# Antibody Fv design against a transcription regulator

Target, a transcription regulator or one domain of it: MEKSESVLAMEKNFKLDPIDPTSRLILYRFVTLIEQRGQSISSFCTLASVDPLPIIDLMTEENVTRFPIELLPALCSGLGISVRDFFDFPPYNEVEK

Starting Fv, with heavy and light chains each numbered sequentially: VH: EVKLVESGGGLVKLGGSLKLSCAASGFTSIAATMSWVRQTPEKRLELVAAIDLLMEITYYPDTVKGLFTISRDNAKNTLYLQMSRLKSEDTALYYCTRFQLPLSPDDKGGYWGQGTSVTVSS VL: DIVLTQSTSSLSASLGDRVTITCRASQDISKFLSWYQQRPDGTVKLLIYYASNLESGVPSRFSGSGSGTDYSLTITNLEQEDIATYFCQQYLDRVRFTFGGGTKLEIK

A model of the two together, with the target as the first chain:
């Protein structure tokens, strides 16, 4: 059976949120941790020696859908926590079976 | 220009329903919390509904849970409050609010609209 | 819910004065406290977030301090435009926040 182009388009479009689910969780965790420091995004990144643009673009540009995960070690260093502690939130701090 | 504009308030009978709207313009960040806060005639401020835009986590106090529903239309950049089975104690000035962590030191984090008045009468 | 108490409901002061408004939380809120100004016409403005961080565009004569359960807003060099009601707000949970009862500031 050959699916129509309209059905295939609907299947591709069922995820209309521009940010992928994992990146959304990571961004939410990051923003939450920055709030605890009373800093703006750019001020924090400057102190951590991290270019803020990839994160600002994720927060503001329609075409940016993924958290720049390669920056996470430096961001965690700036937060004064380990990468393990960064992921100490659901679902990442739970064991599935 | 960044602003929140509420509408849809008015006079409504006991047990009636009303849908409030909040048009949000000029906001570029998706990592924010939006809410409806009401000010009673006694001038107390009360949260009646909140939503985190990034995770879509919602909260309602027990006083309105099951009666009020917060929702949004991303295409129109509009927040809604559907109110049902309205009581006299729901009479208040209803504000739309938004808070986001500032992107830079020059950016504001918190915004309130002008409010829309709801009067519940018998 | 976390109760915020502003023990002073009304405060009178003269132009140029320094005033301090207090807010006490029923539990430790870890500096997740904001201060708002509501002007007589009903407009509401964020002044301070995270206990002491000044919102962009707010005059530096406003300052906030505190930790744990005890917080304060200080206004120096009081001006006519500062006639308003001041509310504290806790946001330990960002979607489940509460407000203090307000402190109305009047100029003699």
């Amino acid at each position: 059976m050959e699916k129509s182009e309209s059905v295939l388009a609907m299947e591709k479009n069922f995820k209309l949120d521009p940010i992928d689910p994992t990146s959304r969780l990571i961004l939410y965790r990051f923003v939450t941790l920055i709030e605890q420091r009373g800093q703006s995004i750019s001020s924090f990144c400057t102190l951590a020696s991290v270019d803020p643009l990839p994160i600002i673009d994720l927060m503001t540009e329609e075409n940016v859908t993924r958290f720049p995960i390669e920056l996470l070690p430096a961001l965690c260093s700036g937060l004064g926590i380990s990468v393990r502690d960064f992921f100490d939130f659901p679902p990442y701090n739970e064991v599935e079976k | 220009e960044v602003k929140l504009v509420e509408s849809g308030g008015g006079l409504v009978k006991l047990g009636g329903s009303l849908k409030l709207s909040c048009a949000a313009s000029g906001f570029t960040s998706i990592a924010a919390t939006m809410s409806w806060v009401r000010q009673t005639p006694e001038k107390r401020l009360e949260l009646v509904a909140a939503i985190d835009l990034l995770m879509e986590i919602t909260y309602y106090p027990d006083t309105v849970k099951g009666l009020f529903t917060i929702s949004r239309d991303n295409a129109k950049n509009t927040l809604y409050l559907q109110m049902s089975r309205l009581k006299s104690e729901d009479t208040a000035l209803y504000y739309c609010t938004r808070f986001q962590l500032p992107l830079s030191p020059d950016d504001k984090g918190g915004y309130w609209g002008q409010g829309t008045s709801v009067t519940v009468s018998s | 819910d976390i109760v915020l108490t502003q023990s002073t409901s009304s405060l009178s002061a003269s132009l140029g004065d320094r005033v301090t408004i207090t807010c006490r939380a029923s539990q430790d809120i870890s500096k997740f406290l904001s201060w708002y100004q509501q002007r007589p016409d009903g407009t509401v403005k964020l002044l301070i977030y995270y206990a002491s961080n000044l919102e962009s565009g707010v005059p530096s004569r406003f300052s906030g301090s505190g930790s744990g359960t005890d917080y304060s807003l200080t206004i120096t060099n009081l001006e006519q435009e500062d006639i308003a009601t001041y509310f504290c707000q806790q946001y330990l949970d960002r979607v489940r926040f509460t407000f203090g009862g307000g402190t109305k500031l009047e100029i003699k």

All structures and outcomes here are computed predictions, and none comes from a binding measurement.

## 1. Heavy P102S + light F32R + light R94K

Heavy P102 in CDR-H3 formed a backbone hydrogen bond with target I41. Light F32 lay against target Q36, while light R94 hydrogen-bonded to target T32 and formed a salt bridge with E35.

The combination was predicted to be strongly deleterious, and the starting Fv remained the working design. The variant could not be placed reliably on the target, and no single substitution could be blamed.

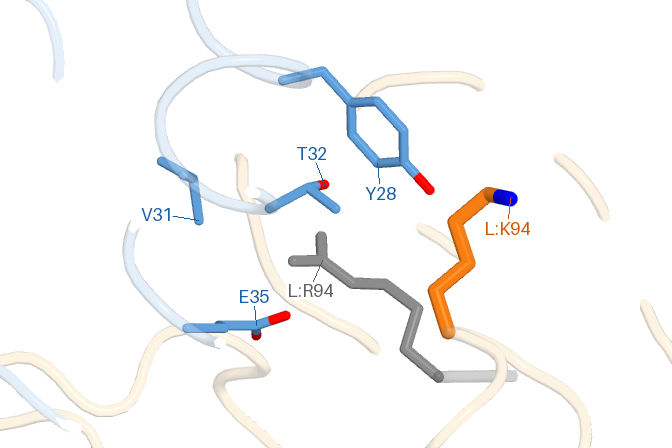
Light R94K laid onto the earlier pose near target Y28, V31, T32 and E35, with the old side chain gray, the new one orange and target residues blue. Each close-up shows one of several predicted models, with close polar atoms joined by dashes; the text follows the consensus of the predictions, so the two can differ.

## 2. Heavy L54N + P102L + P105S

Heavy L54 in CDR-H2 rested against target R24, L27 and Y28. Heavy P102 bonded to the target I41 backbone, and heavy P105 only grazed target S40, S42 and S43.

These substitutions were predicted to be highly deleterious, leaving the binding mode uncertain. Putting a polar amide on a largely hydrophobic patch may have hurt, as may removing prolines that stiffened CDR-H3.

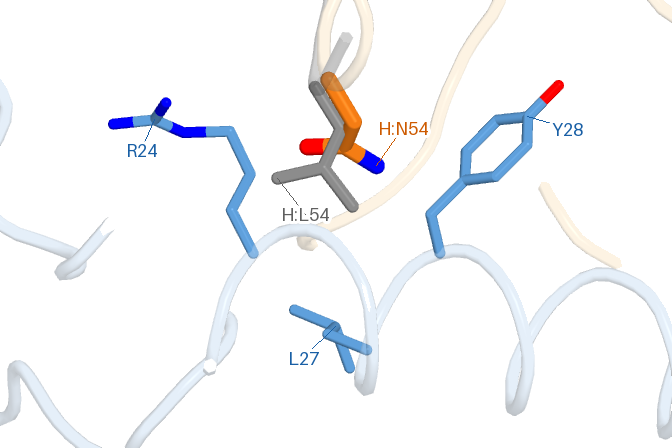
Heavy L54N laid onto the earlier pose beside target R24, L27 and Y28.

## 3. Heavy M55Y

Heavy M55 in CDR-H2 nestled among R24, L25 and Y28 on a target helix.

On its own, this substitution was predicted to be strongly deleterious. Tyrosine still reached target L25 and Y28 but lost R24. A flexible, nonpolar methionine probably followed this surface more closely than a rigid ring could.

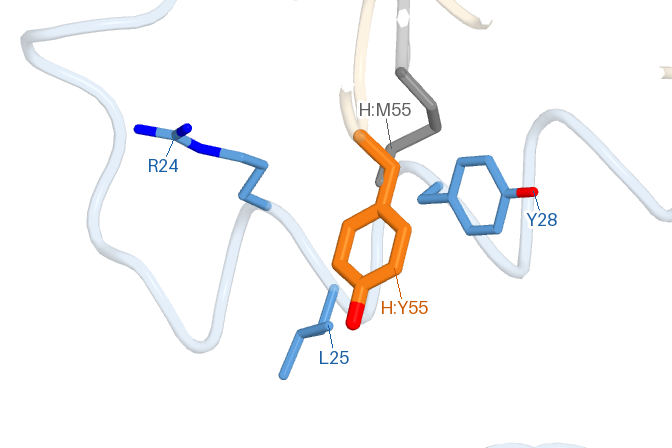
Heavy M55Y with target R24, L25 and Y28.

## 4. Heavy L54P + P102Q + L103V

Heavy L54 covered target R24, L27 and Y28. The backbones of heavy P102 and L103 hydrogen-bonded to target I41 and S42, respectively, and L103 also touched target M59.

The prediction was severely deleterious, with no dependable model of the complex. Moving proline out of one loop and into another could have disturbed both backbones, though the effects were not separated.

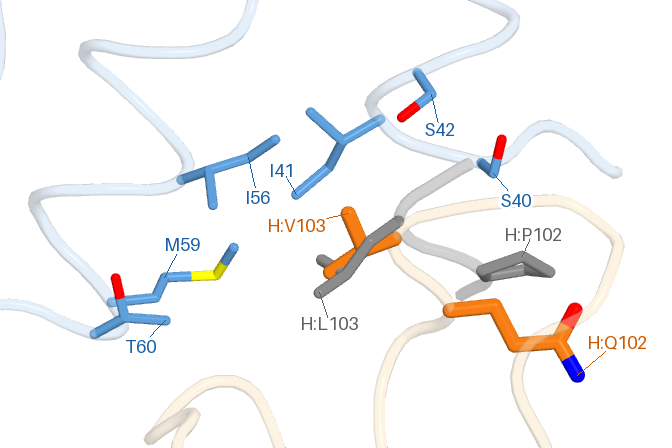
Heavy L103V and P102Q with target S40, I41, S42, I56, M59 and T60.

## 5. Heavy L101V

Heavy L101 in CDR-H3 sat against target V31, I34, E35 and I41.

The substitution was predicted to be beneficial and entered the working design. Valine kept the same partners, and heavy F99 gained contact with target E35. The shorter side chain may have let the loop settle closer while still suiting this mostly hydrophobic site.

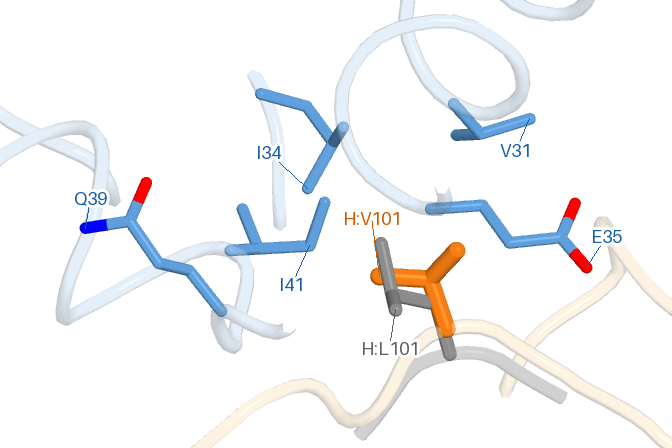
Heavy L101V with target V31, I34, E35, Q39 and I41.

## 6. Heavy I30L + heavy M55Q + light F32W

Heavy I30 in CDR-H1 touched target I19 and M59 and shared a backbone hydrogen bond with M59. Heavy M55 contacted target R24, L25 and Y28, and light F32 contacted target Q36.

Together they were predicted to be strongly deleterious, and no convincing complex emerged. Step 3 had shown heavy position 55 to be sensitive, making the polar glutamine a plausible but unproven cause.

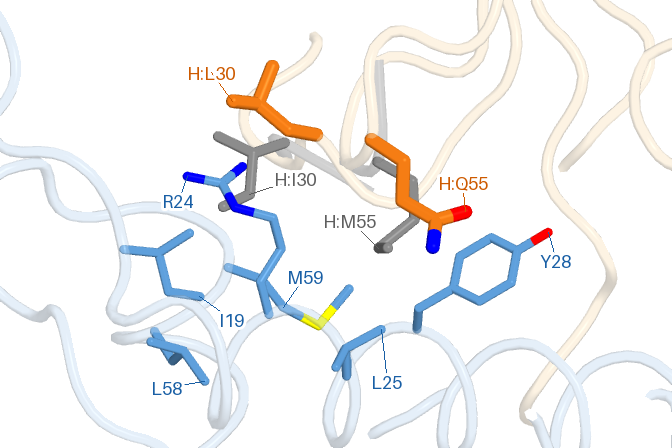
Heavy M55Q and I30L laid onto the earlier pose near target I19, R24, L25, Y28, L58 and M59.

## 7. Heavy P102D

Heavy P102, which bonded to the target I41 backbone, was changed alone this time.

A strongly deleterious effect was predicted. Aspartate kept that bond and touched target S40, but heavy F99 lost contact with target E35 and light N53 no longer lay against target G38. Proline's ring probably held CDR-H3 in a useful shape, which would also fit the results of steps 1, 2 and 4.

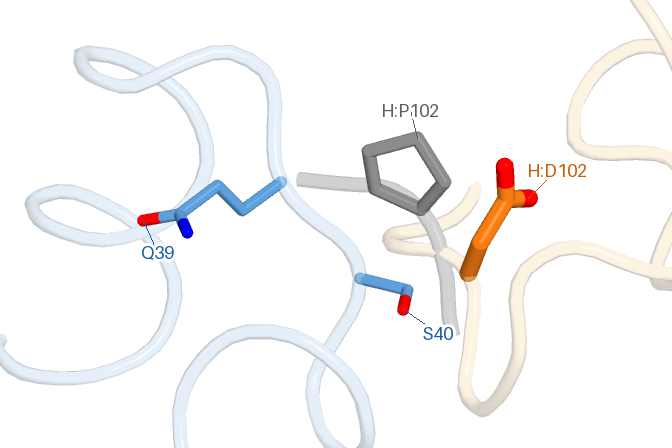
Heavy P102D beside target Q39 and S40.

## 8. Heavy G109L + light S30G + light L33F

Heavy G109 lay in CDR-H3, and light S30 and L33 lay in CDR-L1. None had a persistent contact with the target.

The set was predicted to be beneficial, and all three substitutions were carried into the working design. The new residues also stayed off the target, but the interface shifted. Heavy A31 gained target M59, heavy I57 gained target Y28, and light F32 gained target E35. Heavy T28 lost target T60, heavy A31 lost target V31, and heavy L54 lost a backbone hydrogen bond to target R24. The benefit was probably indirect, through loop positioning, and could not be assigned to one substitution.

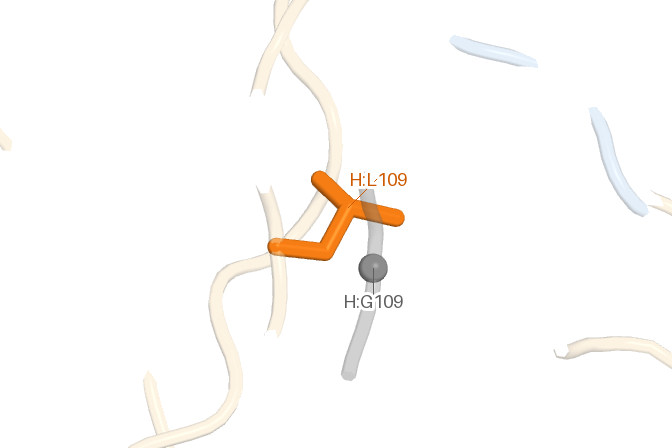
Heavy G109L, with no target residue close enough to be drawn.

## 9. Heavy I30V

Heavy I30 contacted target I19 and M59 and bonded to the M59 backbone.

This substitution was predicted to be neutral, so the working design kept isoleucine. Valine retained both the packing and the backbone bond at target M59 but no longer reached I19, suggesting that the I19 contact contributed little.

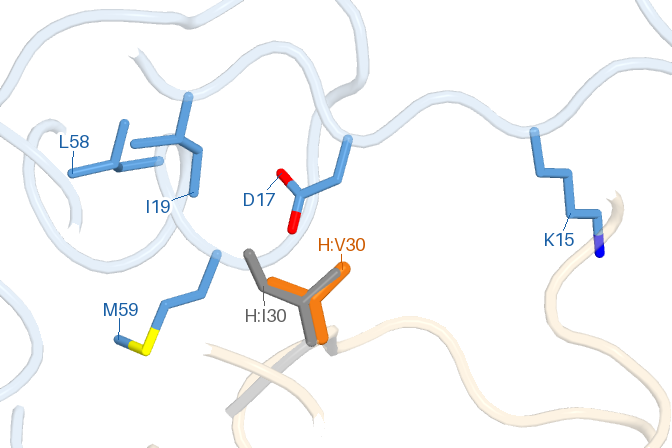
Heavy I30V with target K15, D17, I19, L58 and M59.

## 10. Heavy D52G + L53Q + L54W

In CDR-H2, heavy D52 lay against target Y28, heavy L53 brushed target F14, and heavy L54 covered target R24, L27 and Y28.

Rewriting this stretch was predicted to be highly deleterious, and the Fv had no well-defined placement. Glycine may have loosened the loop, or tryptophan may have been too bulky for the space leucine filled.

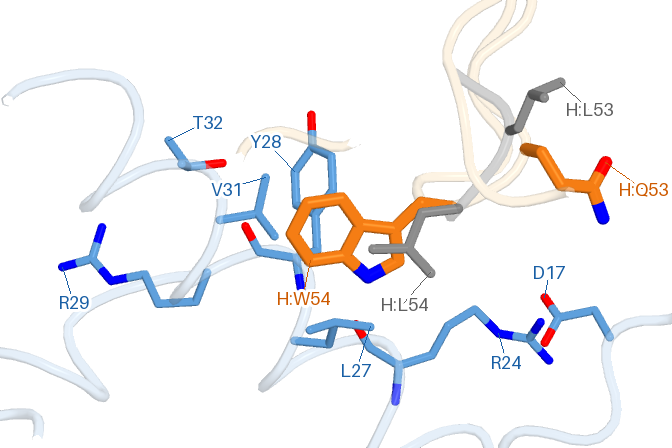
Heavy L54W and L53Q laid onto the earlier pose near target D17, R24, L27, Y28, R29, V31 and T32.

## 11. Heavy L54G + heavy P105S + light Y91H

Heavy L54 contacted target R24, L27 and Y28. Heavy P105 skimmed target S40, S42 and S43, and light Y91 in CDR-L3 skimmed target E35.

The predicted effect was strongly deleterious. Heavy G54 hardly reached target R24 and Y28, heavy S105 only brushed target S40, and light H91 made no lasting contact. Heavy M55 lost target L25 and heavy I57 lost target Y28, although heavy E56 gained a salt bridge with target R24. Light Y50 moved its hydrogen bond from target Q36 to E35. Weaker hydrophobic packing by CDR-H2 probably contributed, but the substitutions were not isolated.

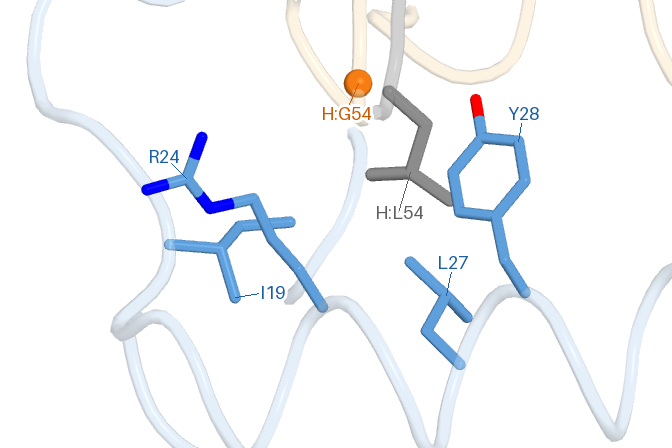
Heavy L54G with target I19, R24, L27 and Y28.

## 12. Light Y91D

Light Y91 had only a marginal contact with target E35.

Replacing it was predicted to be deleterious. Aspartate made no stable target contact, light Y50 left target Q36 for E35, and heavy I57 lost target Y28. Similar shifts had accompanied histidine in step 11, so the tyrosine may have supported its neighbors. A negative charge near target E35 could have added to the cost.

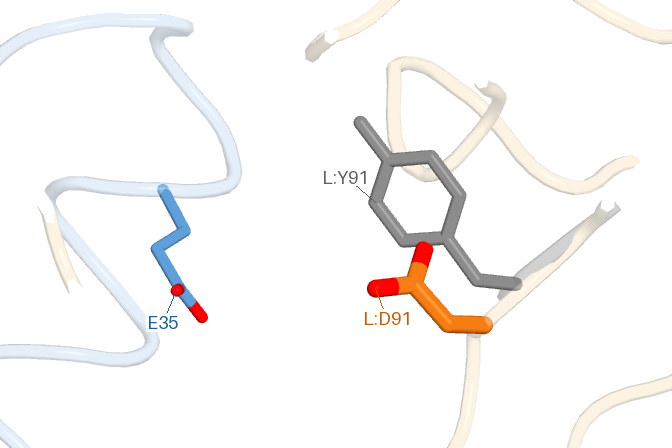
Light Y91D near target E35.

## 13. Heavy L103A + heavy P105V + light F32W

Heavy L103 bonded through its backbone to target S42 and touched M59. Heavy P105 grazed target S40, S42 and S43, and light F32 lay against target E35 and Q36.

The combination was predicted to be deleterious. Heavy A103 kept the bonding to target S42 and added a backbone bond with I41, but touched I56 instead of M59. Heavy V105 remained peripheral, light W32 kept phenylalanine's partners, and heavy I57 lost target Y28. Reduced packing on target M59 or the loss of a proline may have outweighed the added bond.

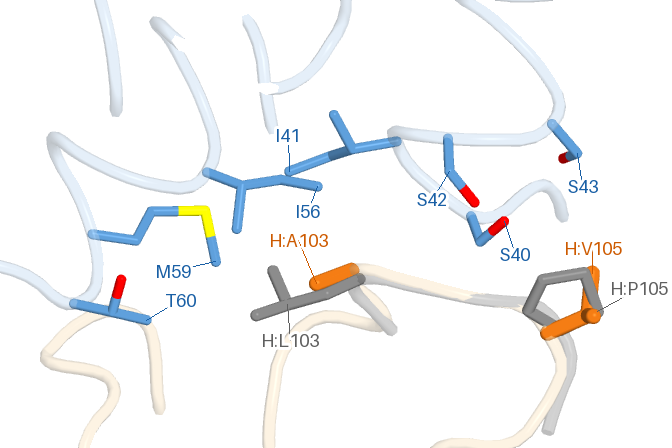
Heavy L103A and P105V with target S40, I41, S42, S43, I56, M59 and T60.

## 14. Heavy L103Y

Heavy L103 paired with the target S42 backbone and rested against M59.

Tyrosine here was predicted to be deleterious. It preserved those interactions and added a backbone bond with target I41. Heavy T28 and I30 gained target T60 and E61, respectively, and heavy L54 regained its bond to target R24, while heavy I57 lost target Y28. These contacts did not readily explain the result, though leucine may simply have been the better fit.

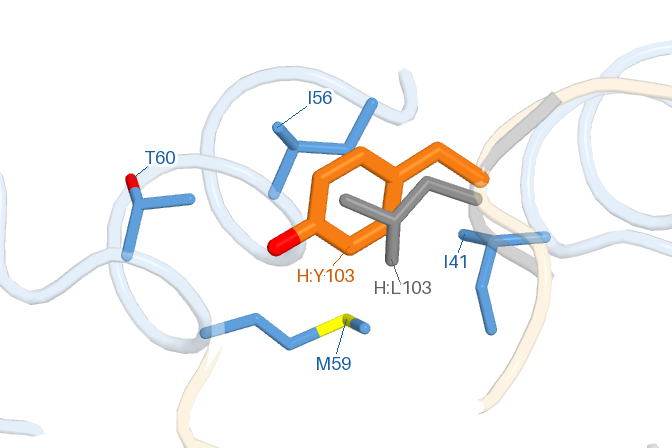
Heavy L103Y with target I41, I56, M59 and T60.

## 15. Light R94F

In the working design, light R94 in CDR-L3 lay against target Y28, hydrogen-bonded to Y28 and T32, and formed a salt bridge with E35.

The substitution was predicted to be deleterious. Phenylalanine only rested against target E35. Heavy V101 and L103 gained target E35 and I56, respectively, while heavy A31 lost target M59 and heavy I57 lost target Y28. The site probably favored arginine's combination of reach, positive charge and hydrogen-bond donors, which neither lysine nor a nonpolar ring fully supplies.

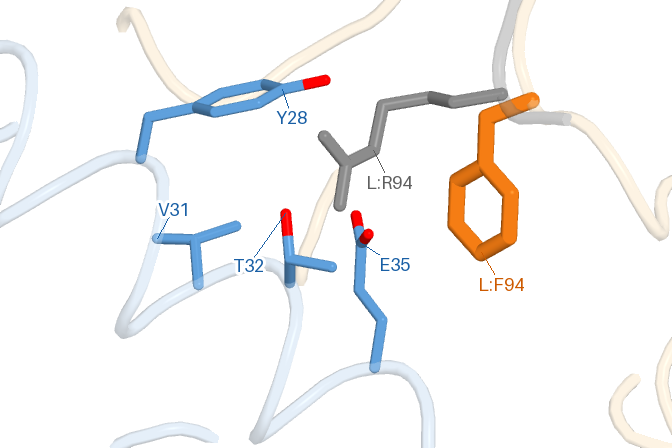
Light R94F with target Y28, V31, T32 and E35.

## 16. Light Y50F

Light Y50 in CDR-L2 lay across target Q36, R37 and G38 and hydrogen-bonded to the Q36 backbone.

Removing its hydroxyl was predicted to be neutral, and the working design stayed unchanged. Phenylalanine lost the bond but covered the same residues, so the ring appeared to matter more than the hydroxyl.

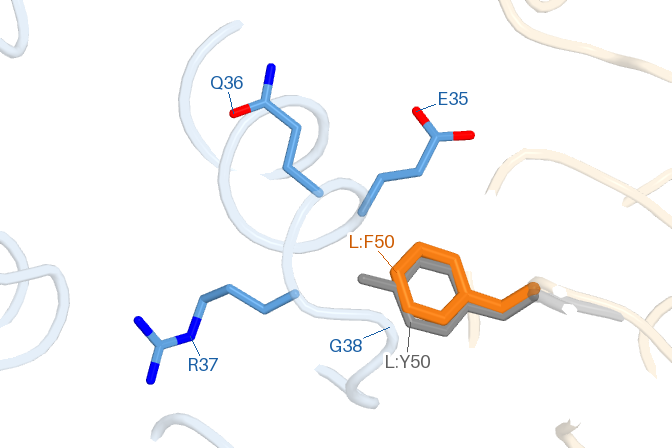
Light Y50F with target E35, Q36, R37 and G38.

## 17. Heavy I30W + light Y50Q + light R94Q

Heavy I30 contacted target I19 and M59, light Y50 covered target Q36 to G38, and light R94 engaged target Y28, T32 and E35.

These changes were predicted to be severely deleterious. The Fv adopted a different pose, with heavy W30 making a backbone hydrogen bond to target E35, light Q94 against target R24, and light Q50 just brushing target L25, P90 and P91. Altering several anchors together probably undermined the original arrangement.

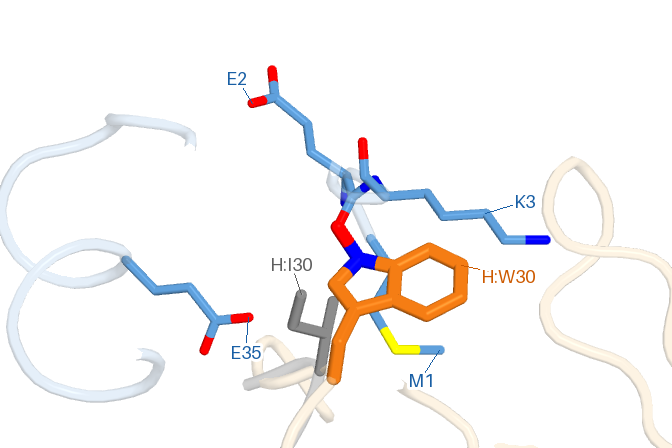
Heavy I30W with the old binder laid onto the new pose, near target M1, E2, K3 and E35.

## Final design and what the target favors

The best design came from step 8 and carried heavy L101V + heavy G109L + light S30G + light L33F. It was predicted to be a large improvement on the start, with a confidently modelled interface.

Final Fv: VH: EVKLVESGGGLVKLGGSLKLSCAASGFTSIAATMSWVRQTPEKRLELVAAIDLLMEITYYPDTVKGLFTISRDNAKNTLYLQMSRLKSEDTALYYCTRFQVPLSPDDKLGYWGQGTSVTVSS VL: DIVLTQSTSSLSASLGDRVTITCRASQDIGKFFSWYQQRPDGTVKLLIYYASNLESGVPSRFSGSGSGTDYSLTITNLEQEDIATYFCQQYLDRVRFTFGGGTKLEIK

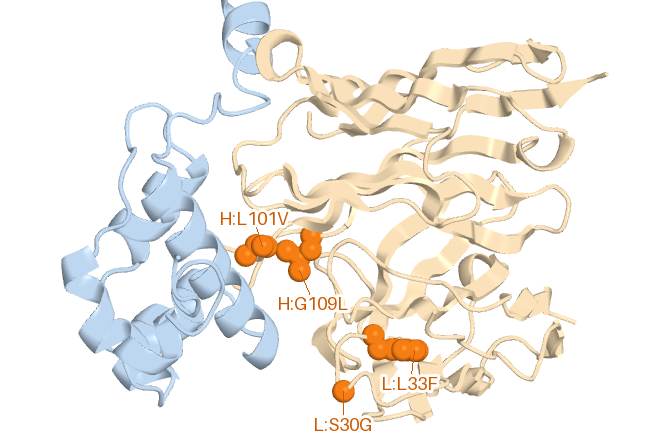
The final complex, with the target pale blue, the binder pale orange and side chains that differ from the start as orange spheres.

The predictions favored nonpolar side chains of moderate size against target R24, L25, L27 and Y28. Methionine at heavy 55 had direct support, whereas leucine at heavy 54 was only ever replaced alongside other changes. In CDR-H3, they favored valine at heavy 101 against target V31, proline at heavy 102 bonding to the target I41 backbone, and leucine at heavy 103 beside target S42 and M59. Either isoleucine or valine suited heavy 30, which also met target M59.

On the light chain, the predictions favored arginine at 94 for target Y28, T32 and E35, either tyrosine or phenylalanine at 50 over target Q36 to G38, and tyrosine at 91 despite its slight contact. They argued against tyrosine at heavy 55 or 103, aspartate at heavy 102 or light 91, a nonpolar ring at light 94, and changing several contact residues at once. The predicted gains came from trimming one hydrophobic side chain and from loop changes away from direct contact.